Mutations in a nanobody designed against a plant SWIB/MDM2 domain

The target was the SWIB/MDM2 domain of zinc finger CCCH domain-containing protein 44 from Arabidopsis thaliana.

Target sequence: APGDTSWATKELLEFVSFMKNGDTSVLSQFDVQGLLLDYIKKKNLRDPLQKSQVLCDQMLVKLFGKQRVGHFEMLKLLESHVLI

Starting nanobody, numbered sequentially: EVQLLESGGGLVQPGGSLRLSCAASGFTFSSSTMSWVRQAPGKGPEWVSGIERRSGRTYYARSVKGRFTISRDNSKNTLYLQMNSLRAEDTAVYYCARRPLILVDFFGEDLSGYRGQGTLVTVSS

Backbone model:
């Protein structure tokens, strides 16, 4: 958007802040996916019956707007949160 | 329609080098973050390397860091992978794809629709 200097949406900055103890310095799309993977593993959010699906907790619902999301849809949604 | 065409694969001895190319069309290449992913026979897909859309910053899986170099030429809509010091375990079909895809081996999904047809690299004495 014109005049927007932030590298990410509010929702993504909140997630990054949580993962990095308040540090919201700019990250690449690769760094963001790494943080997301760490979170999914730590919270055990992959659907054990459909391993391509993530069962979103409260944090990921804020980010993705869904209770469950497939891998590729998740990546597409994540890309929309990175503004640079 | 999005099209990705990988080339440059072949048979090479351990320690050898190959350069892969990926010709892209049907989307704005210069605005797309790109990855190389490989799939060894009987194995799931493995992310290899990626390059950011604007900064051009590059990223590598631990298994290839220091041996492989990703690059792009936006004027030719072409993505490259220079592979040096090749090992038998690098044998795989190599695909180029849009988006970072570093989670592909965790989810183990079929990449159809997100990648090209691939180019086979065989590293054998």
């Amino acid at each position: 958007a014109p005049g927007d200097t932030s590298w990410a949406t509010k929702e993504l900055l909140e997630f990054v802040s949580f993962m990095k103890n308040g540090d919201t310095s700019v990250l690449s799309q690769f760094d963001v996916q790494g943080l997301l993977l760490d979170y999914i593993k730590k919270k055990n959010l992959r659907d054990p019956l459909q391993k391509s699906q993530v069962l979103c907790d409260q944090m990921l619902v804020k980010l993705f707007g869904k209770q469950r999301v497939g891998h590729f849809e998740m990546l597409k949604l994540l890309e929309s949160h990175v503004l640079i | 329609e999005v099209q990705l065409l990988e080339s440059g694969g072949g048979l090479v001895q351990p320690g050898g080098s190959l350069r892969l190319s990926c010709a892209a069309s049907g989307f704005t290449f210069s605005s797309s973050t790109m990855s190389w992913v490989r799939q060894a026979p009987g194995k799931g897909p493995e992310w290899v390397s990626g390059i950011e859309r604007r900064s051009g910053r590059t990223y590598y899986a631990r298994s290839v860091k220091g041996r492989f170099t990703i690059s792009r030429d936006n004027s030719k809509n072409t993505l490259y992978l220079q592979m040096n010091s090749l090992r038998a375990e690098d044998t795989a079909v190599y695909y180029c794809a849009r988006r970072p895809l570093i989670l592909v081996d965790f989810f183990g999904e079929d990449l159809s629709g997100y990648r090209g047809q691939g180019t086979l690299v065989t590293v054998s004495s």

All structures and effects were computed predictions, and nothing was measured in the laboratory.

The first candidate changed Val104 to Leu in the binder's CDR3, where the valine had only grazed target His71. After this mutation, the binder was predicted to bind more tightly than the starting design. The leucine brushed target Phe72 as well, suggesting that a longer hydrophobic side chain better reached these rings. This candidate became the reference, the best design so far and the basis for further mutations.

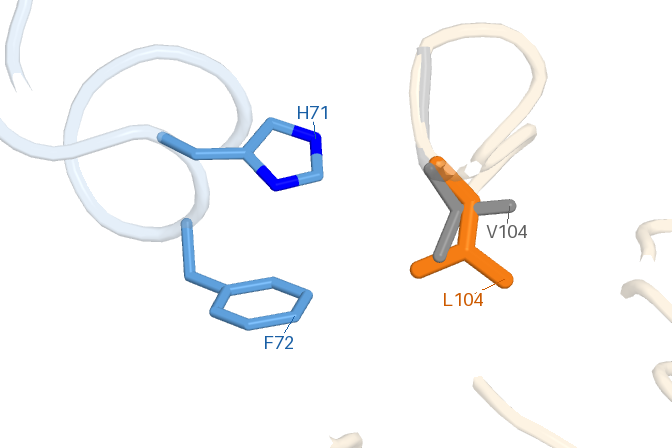
Val104 to Leu, with the old side chain in gray, the new one in orange and target His71 and Phe72 in blue. These views use one predicted model apiece and draw its polar contacts as dashes; the text counts only contacts that most of the models share.

The second candidate combined Ser55 to Thr in CDR2 with Leu103 to Ile and Phe106 to Tyr in CDR3. Ser55 had made no lasting contact, Leu103 had rested on target Gln33 and Leu37, and Phe106 on target Leu37, Ile40, Lys41 and Arg46. With these mutations applied, predicted binding was enhanced, and all three entered the reference. Thr55 stayed out of contact, Ile103 met target Leu37 and Leu75, and Tyr106 kept its predecessor's partners except Ile40. A hydrophobic fit between the two target leucines may have helped, but no mutation could be credited individually.

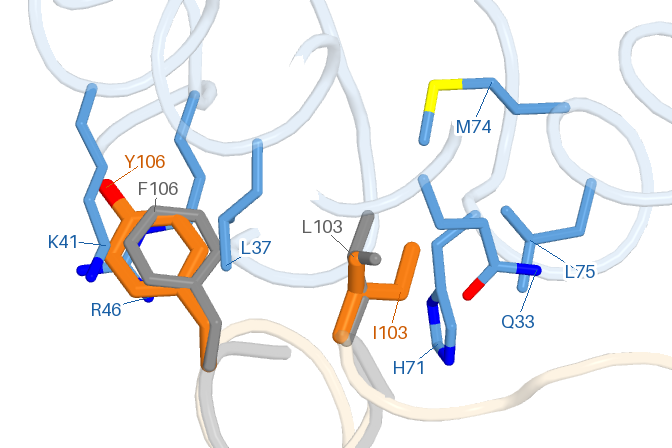
Phe106 to Tyr and Leu103 to Ile, with target residues including Leu37, Lys41, Arg46 and Leu75.

The third candidate changed Thr33 to Asp in CDR1, where the threonine lay against target Phe30. Its modelled association with the target was disfavored relative to the reference. Asp33 kept that contact, and binder Arg57 gained a salt bridge to target Asp31, but binder Glu52 moved from target Ser28 to Phe30. Two carboxylates beside the same ring may have repelled each other.

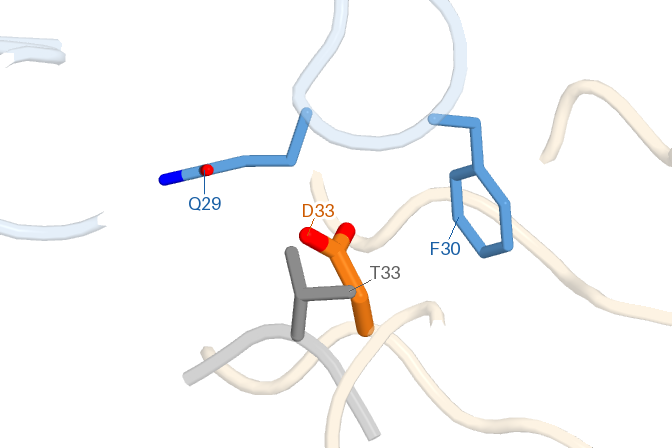
Thr33 to Asp, with target Gln29 and Phe30.

The fourth candidate carried Tyr59 to Val in CDR2, with Pro100 to Arg and Gly113 to Ala in CDR3. Tyr59 had hydrogen-bonded to target Ser28 and touched Phe30, Pro100 had sat against target Gln29, Phe30 and Gln33, and Gly113 had no regular partner. The predicted effect on binding was strongly unfavorable. Val59 kept only Phe30, Ala113 made no steady contact, and Arg100 left Gln29 and Phe30 while reaching target Leu75 and Glu79. Its salt bridge to Glu79 apparently could not offset the lost hydrogen bond and proline packing.

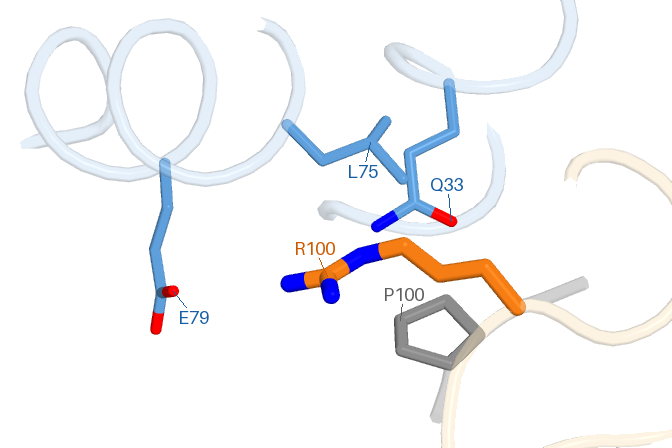
Pro100 to Arg, with the old binder overlaid on the new pose, beside target Gln33, Leu75 and Glu79.

The fifth candidate changed Tyr106 to Trp, at a CDR3 position that contacted target Leu37, Lys41 and Arg46. The model suggested that this greatly hindered recognition of the target. Tryptophan retained those partners and the backbone hydrogen bond to Arg46, so the contacts offered little explanation. The larger ring may have fitted less comfortably.

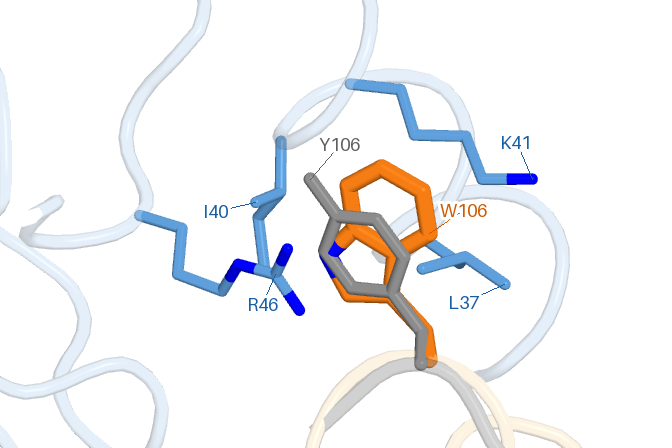
Tyr106 to Trp, with target Leu37, Ile40, Lys41 and Arg46.

The sixth candidate paired Thr33 to Asp with Glu52 to Asp in CDR2; the old residues had touched target Phe30 and Ser28, respectively. After both mutations, the binder was expected to bind about as before, and the reference was kept. Both aspartates lay against Phe30, Asp52 also met Ser28, and binder Arg57 and Tyr59 engaged target Asp31. Shortening the acid at position 52 seemed to offset the cost of Asp33.

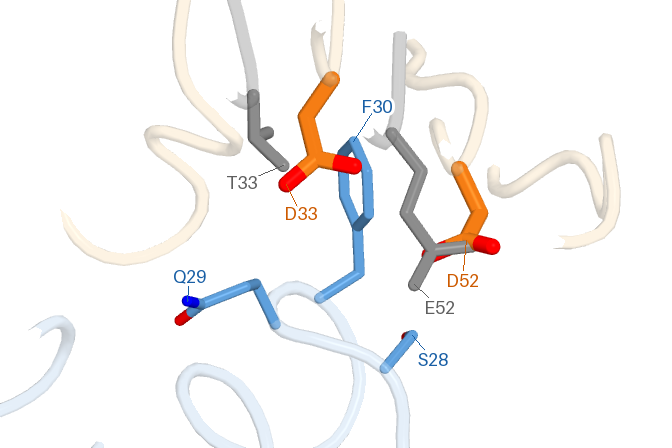
Glu52 to Asp and Thr33 to Asp, with target Ser28, Gln29 and Phe30.

The seventh candidate combined Glu52 to Asp, Ile103 to Leu and Leu104 to Ile. On the target, Glu52 had contacted Ser28, Ile103 had contacted Leu37 and Leu75, and Leu104 had contacted Phe72. With these mutations applied, computed binding was reduced. Asp52 only skimmed target Gln29 and Phe30, Leu103 lost Leu75, and Ile104 added target His71. Binder Ile102 also lost its backbone hydrogen bond to target Gln33, so the altered side-chain branching may have unsettled CDR3.

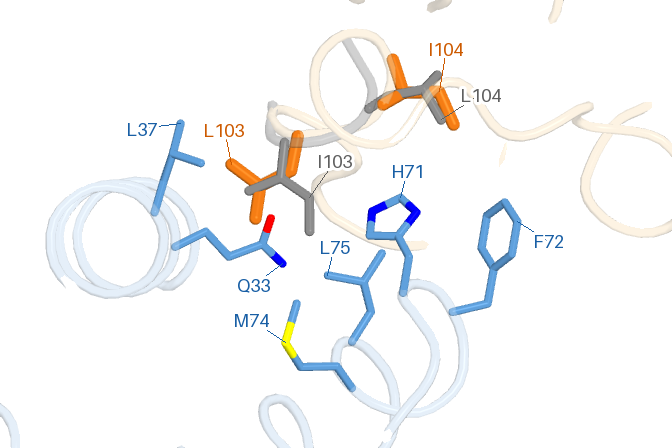
Ile103 to Leu and Leu104 to Ile, with target residues including Leu37, His71, Phe72 and Leu75.

The eighth candidate changed Phe107 to Ser in CDR3. The phenylalanine had nestled among target Ile40, Arg46, Ser52, Val54, His71 and Met74. For this binder, predicted association was heavily disfavored relative to the reference. No reliable pose emerged, so new contacts could not be assigned. A small polar side chain presumably could not fill the space the ring had occupied.

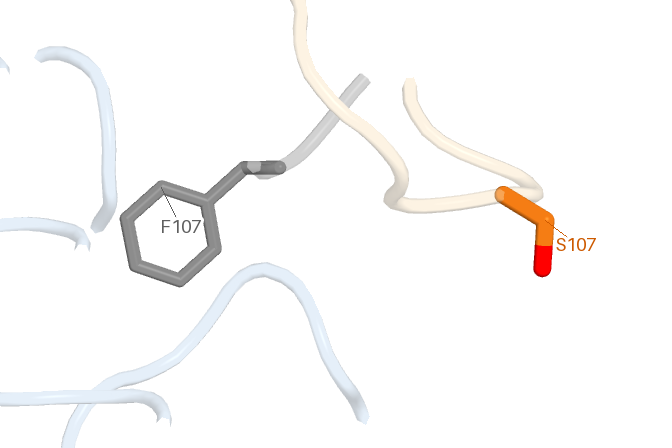
Phe107 to Ser, with the old binder overlaid on the new pose and no target residue near enough to draw.

The ninth candidate carried Thr33 to Leu, Glu52 to Tyr and Ile102 to Ser, one in each CDR. Thr33 and Ile102 had both touched target Phe30, Glu52 had touched target Ser28, and Ile102 had also held target Gln33 through packing and a backbone hydrogen bond. The computed effect was strongly unfavorable. In a shifted pose, Leu33 stayed on Phe30, Tyr52 hydrogen-bonded to target Gln29, and Ser102 scarcely reached target Leu37. Either the lost isoleucine or the added bulk could have been responsible.

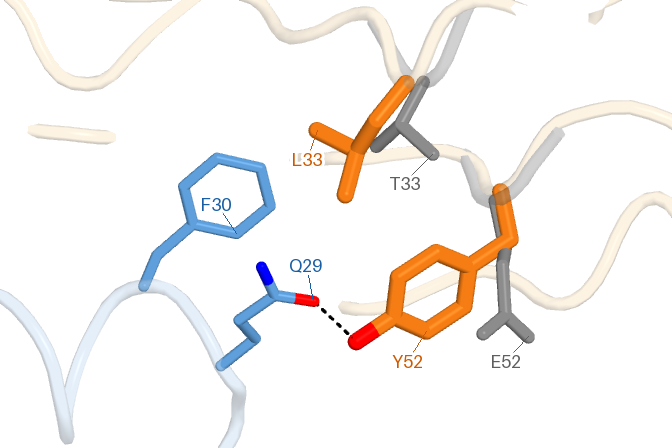
Glu52 to Tyr and Thr33 to Leu, with the old binder overlaid on the new pose, beside target Gln29 and Phe30.

The tenth candidate joined Ser32 to Tyr with Thr33 to Asp in CDR1. Ser32 had no persistent contact, while Thr33 lay on target Phe30. The model suggested that the pair severely hindered recognition. Tyr32 found no partner, Asp33 remained on Phe30, and binder Ile102 lost its packing against target Gln33. Since Asp33 alone had cost less, the tyrosine probably added to the penalty.

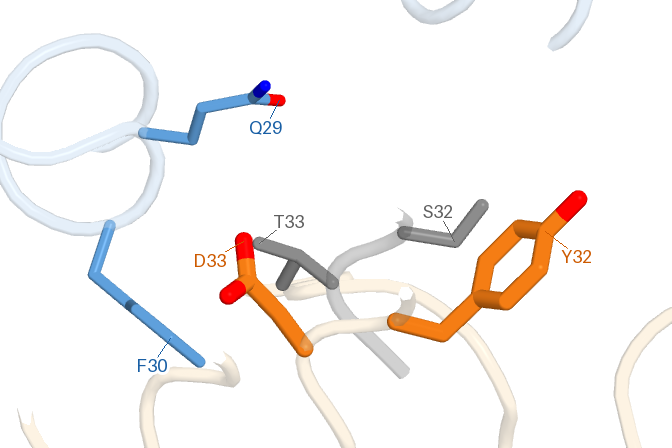
Thr33 to Asp and Ser32 to Tyr, with target Gln29 and Phe30.

The eleventh candidate changed Pro100 to Ser, where the proline had adjoined target Gln29, Phe30 and Gln33. After this mutation, the binder was predicted to bind far more loosely. The complex could not be placed with any certainty. Proline plausibly supplied both a compact nonpolar surface against the target helix and a restraint on the shape of CDR3.

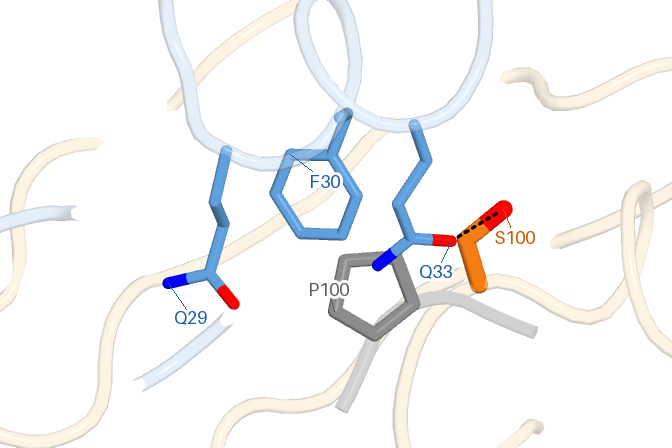
Pro100 to Ser, with target Gln29, Phe30 and Gln33.

The twelfth candidate combined Glu52 to Asp with Asp105 to Ala in CDR3. Glu52 had leaned on target Ser28, and Asp105 had no stable contact. With both applied, modelled binding was enhanced, and this candidate became the reference. Asp52 lightly touched target Ser28, Gln29 and Phe30, while Ala105 remained unengaged. Binder Tyr59 gained a hydrogen bond to target Asp31, and binder Ile103 a backbone hydrogen bond to target Gln33. The benefit may thus have been indirect, and could not be assigned to either mutation.

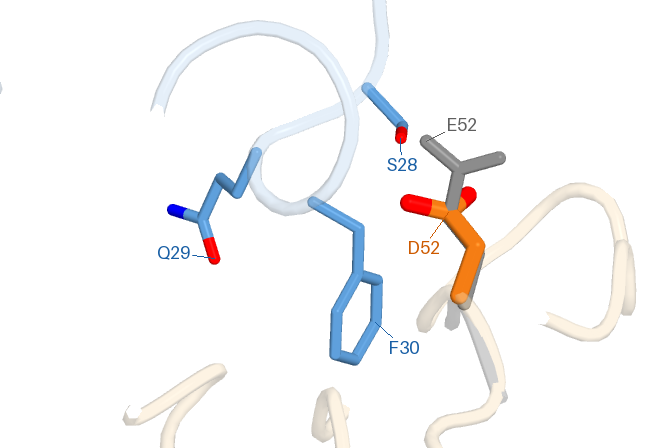
Glu52 to Asp, with the old binder overlaid on the new pose, beside target Ser28, Gln29 and Phe30.

The thirteenth candidate carried Asp52 to Tyr, Pro100 to Tyr and Phe107 to Leu. Asp52 and Pro100 had bordered target Gln29 and Phe30, and Phe107 had contacted target Arg46, Lys51, Ser52, Val54 and His71. The predicted effect was highly unfavorable. The pose moved, with Tyr52 extending to target Val82 and Ile84 and Tyr100 to target Leu75, Leu78 and Glu79, while Leu107 kept only Arg46 and His71. Binder Thr33 and Tyr59 both left Phe30, suggesting that the new contacts displaced more useful ones.

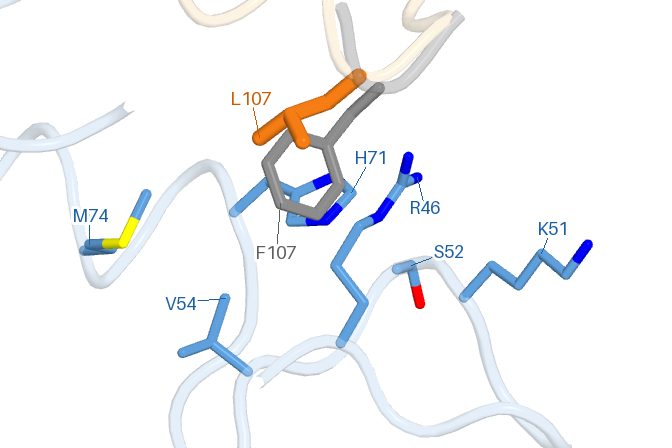
Phe107 to Leu, with target Arg46, Lys51, Ser52, Val54, His71 and Met74.

The fourteenth candidate changed only Ser32 to Tyr, at a position without a steady target partner. Its computed association was strongly disfavored relative to the reference. Tyr32 made no lasting contact either, but binder Tyr59 lost its hold on target Asp31. Direct contacts did not explain the result; the bulky ring may have disturbed the binder's own loops.

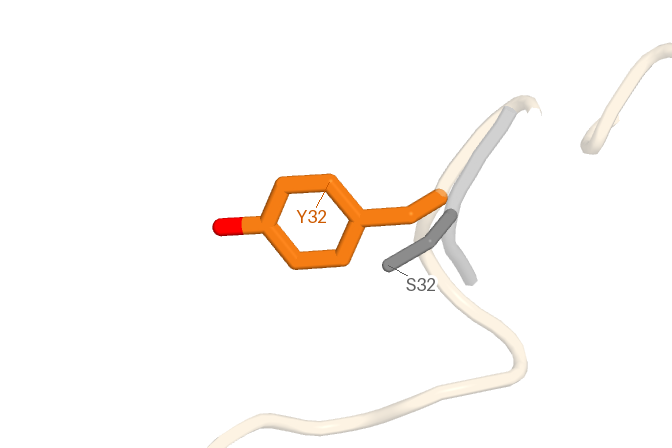
Ser32 to Tyr, with no target residue near enough to draw.

The fifteenth candidate introduced Thr33 to Asp into the current reference, in which the threonine still touched target Phe30. The model suggested that this enhanced recognition, and the mutation was kept. Asp33 stayed on Phe30, while binder Asp52 settled against target Ser28, binder Arg99 formed a salt bridge with target Glu79, and binder Phe107 reached target Met74. A mutation that had been unfavorable with Glu52 was thus favorable with Asp52 and Ala105, perhaps because the shorter acid accommodated a second charge nearby.

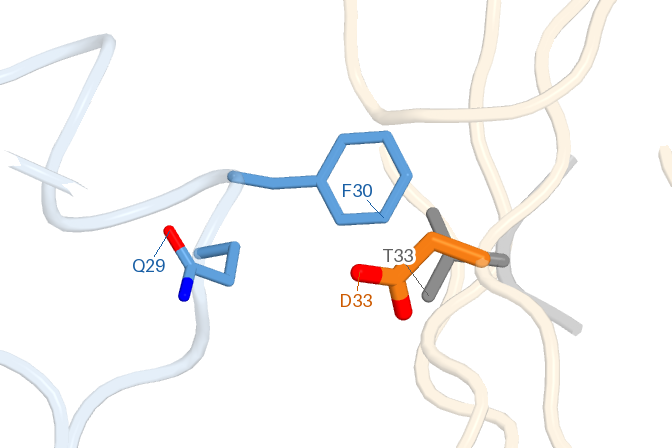
Thr33 to Asp, with target Gln29 and Phe30.

This candidate was the best overall and was predicted to bind far better than the starting design. It carried Thr33 to Asp, Glu52 to Asp, Ser55 to Thr, Leu103 to Ile, Val104 to Leu, Asp105 to Ala and Phe106 to Tyr, and its interface was modelled with confidence.

Final sequence: EVQLLESGGGLVQPGGSLRLSCAASGFTFSSSDMSWVRQAPGKGPEWVSGIDRRTGRTYYARSVKGRFTISRDNSKNTLYLQMNSLRAEDTAVYYCARRPLIILAYFGEDLSGYRGQGTLVTVSS

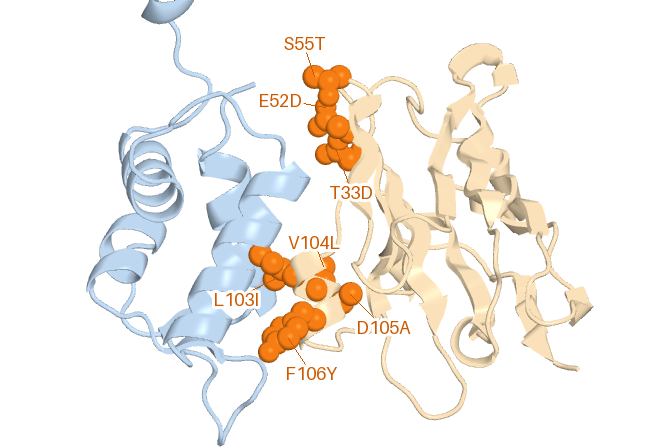
The final complex, with the target in pale blue, the binder in pale orange and side chains that differ from the start as orange spheres.

The predictions favored a largely hydrophobic CDR3. Binder Pro100 and Ile102 covered target Phe30, Ile103 met target Leu36 and Met74, and Leu104 lay on target His71, Phe72 and Leu75, with backbone hydrogen bonds tying the loop to target Gln33 and Arg46. Single aromatic rings suited binder position 106, along target Leu37 and Lys41, and position 107, among target Val54, His71 and Met74. Around this core, the predictions favored short acids at binder positions 33 and 52 together, and retained Tyr59 hydrogen-bonded to target Ser28 and Asp31, with binder Arg57 and Arg99 pairing with target Asp31 and Glu79.

The predictions argued against serine at binder positions 100 or 107, tryptophan at 106, tyrosine at 32, and Asp33 alongside Glu52. Bulky residues at 52 or 100, and the loss of Tyr59 or Ile102, also appeared only in strongly disfavored candidates, although always with other mutations.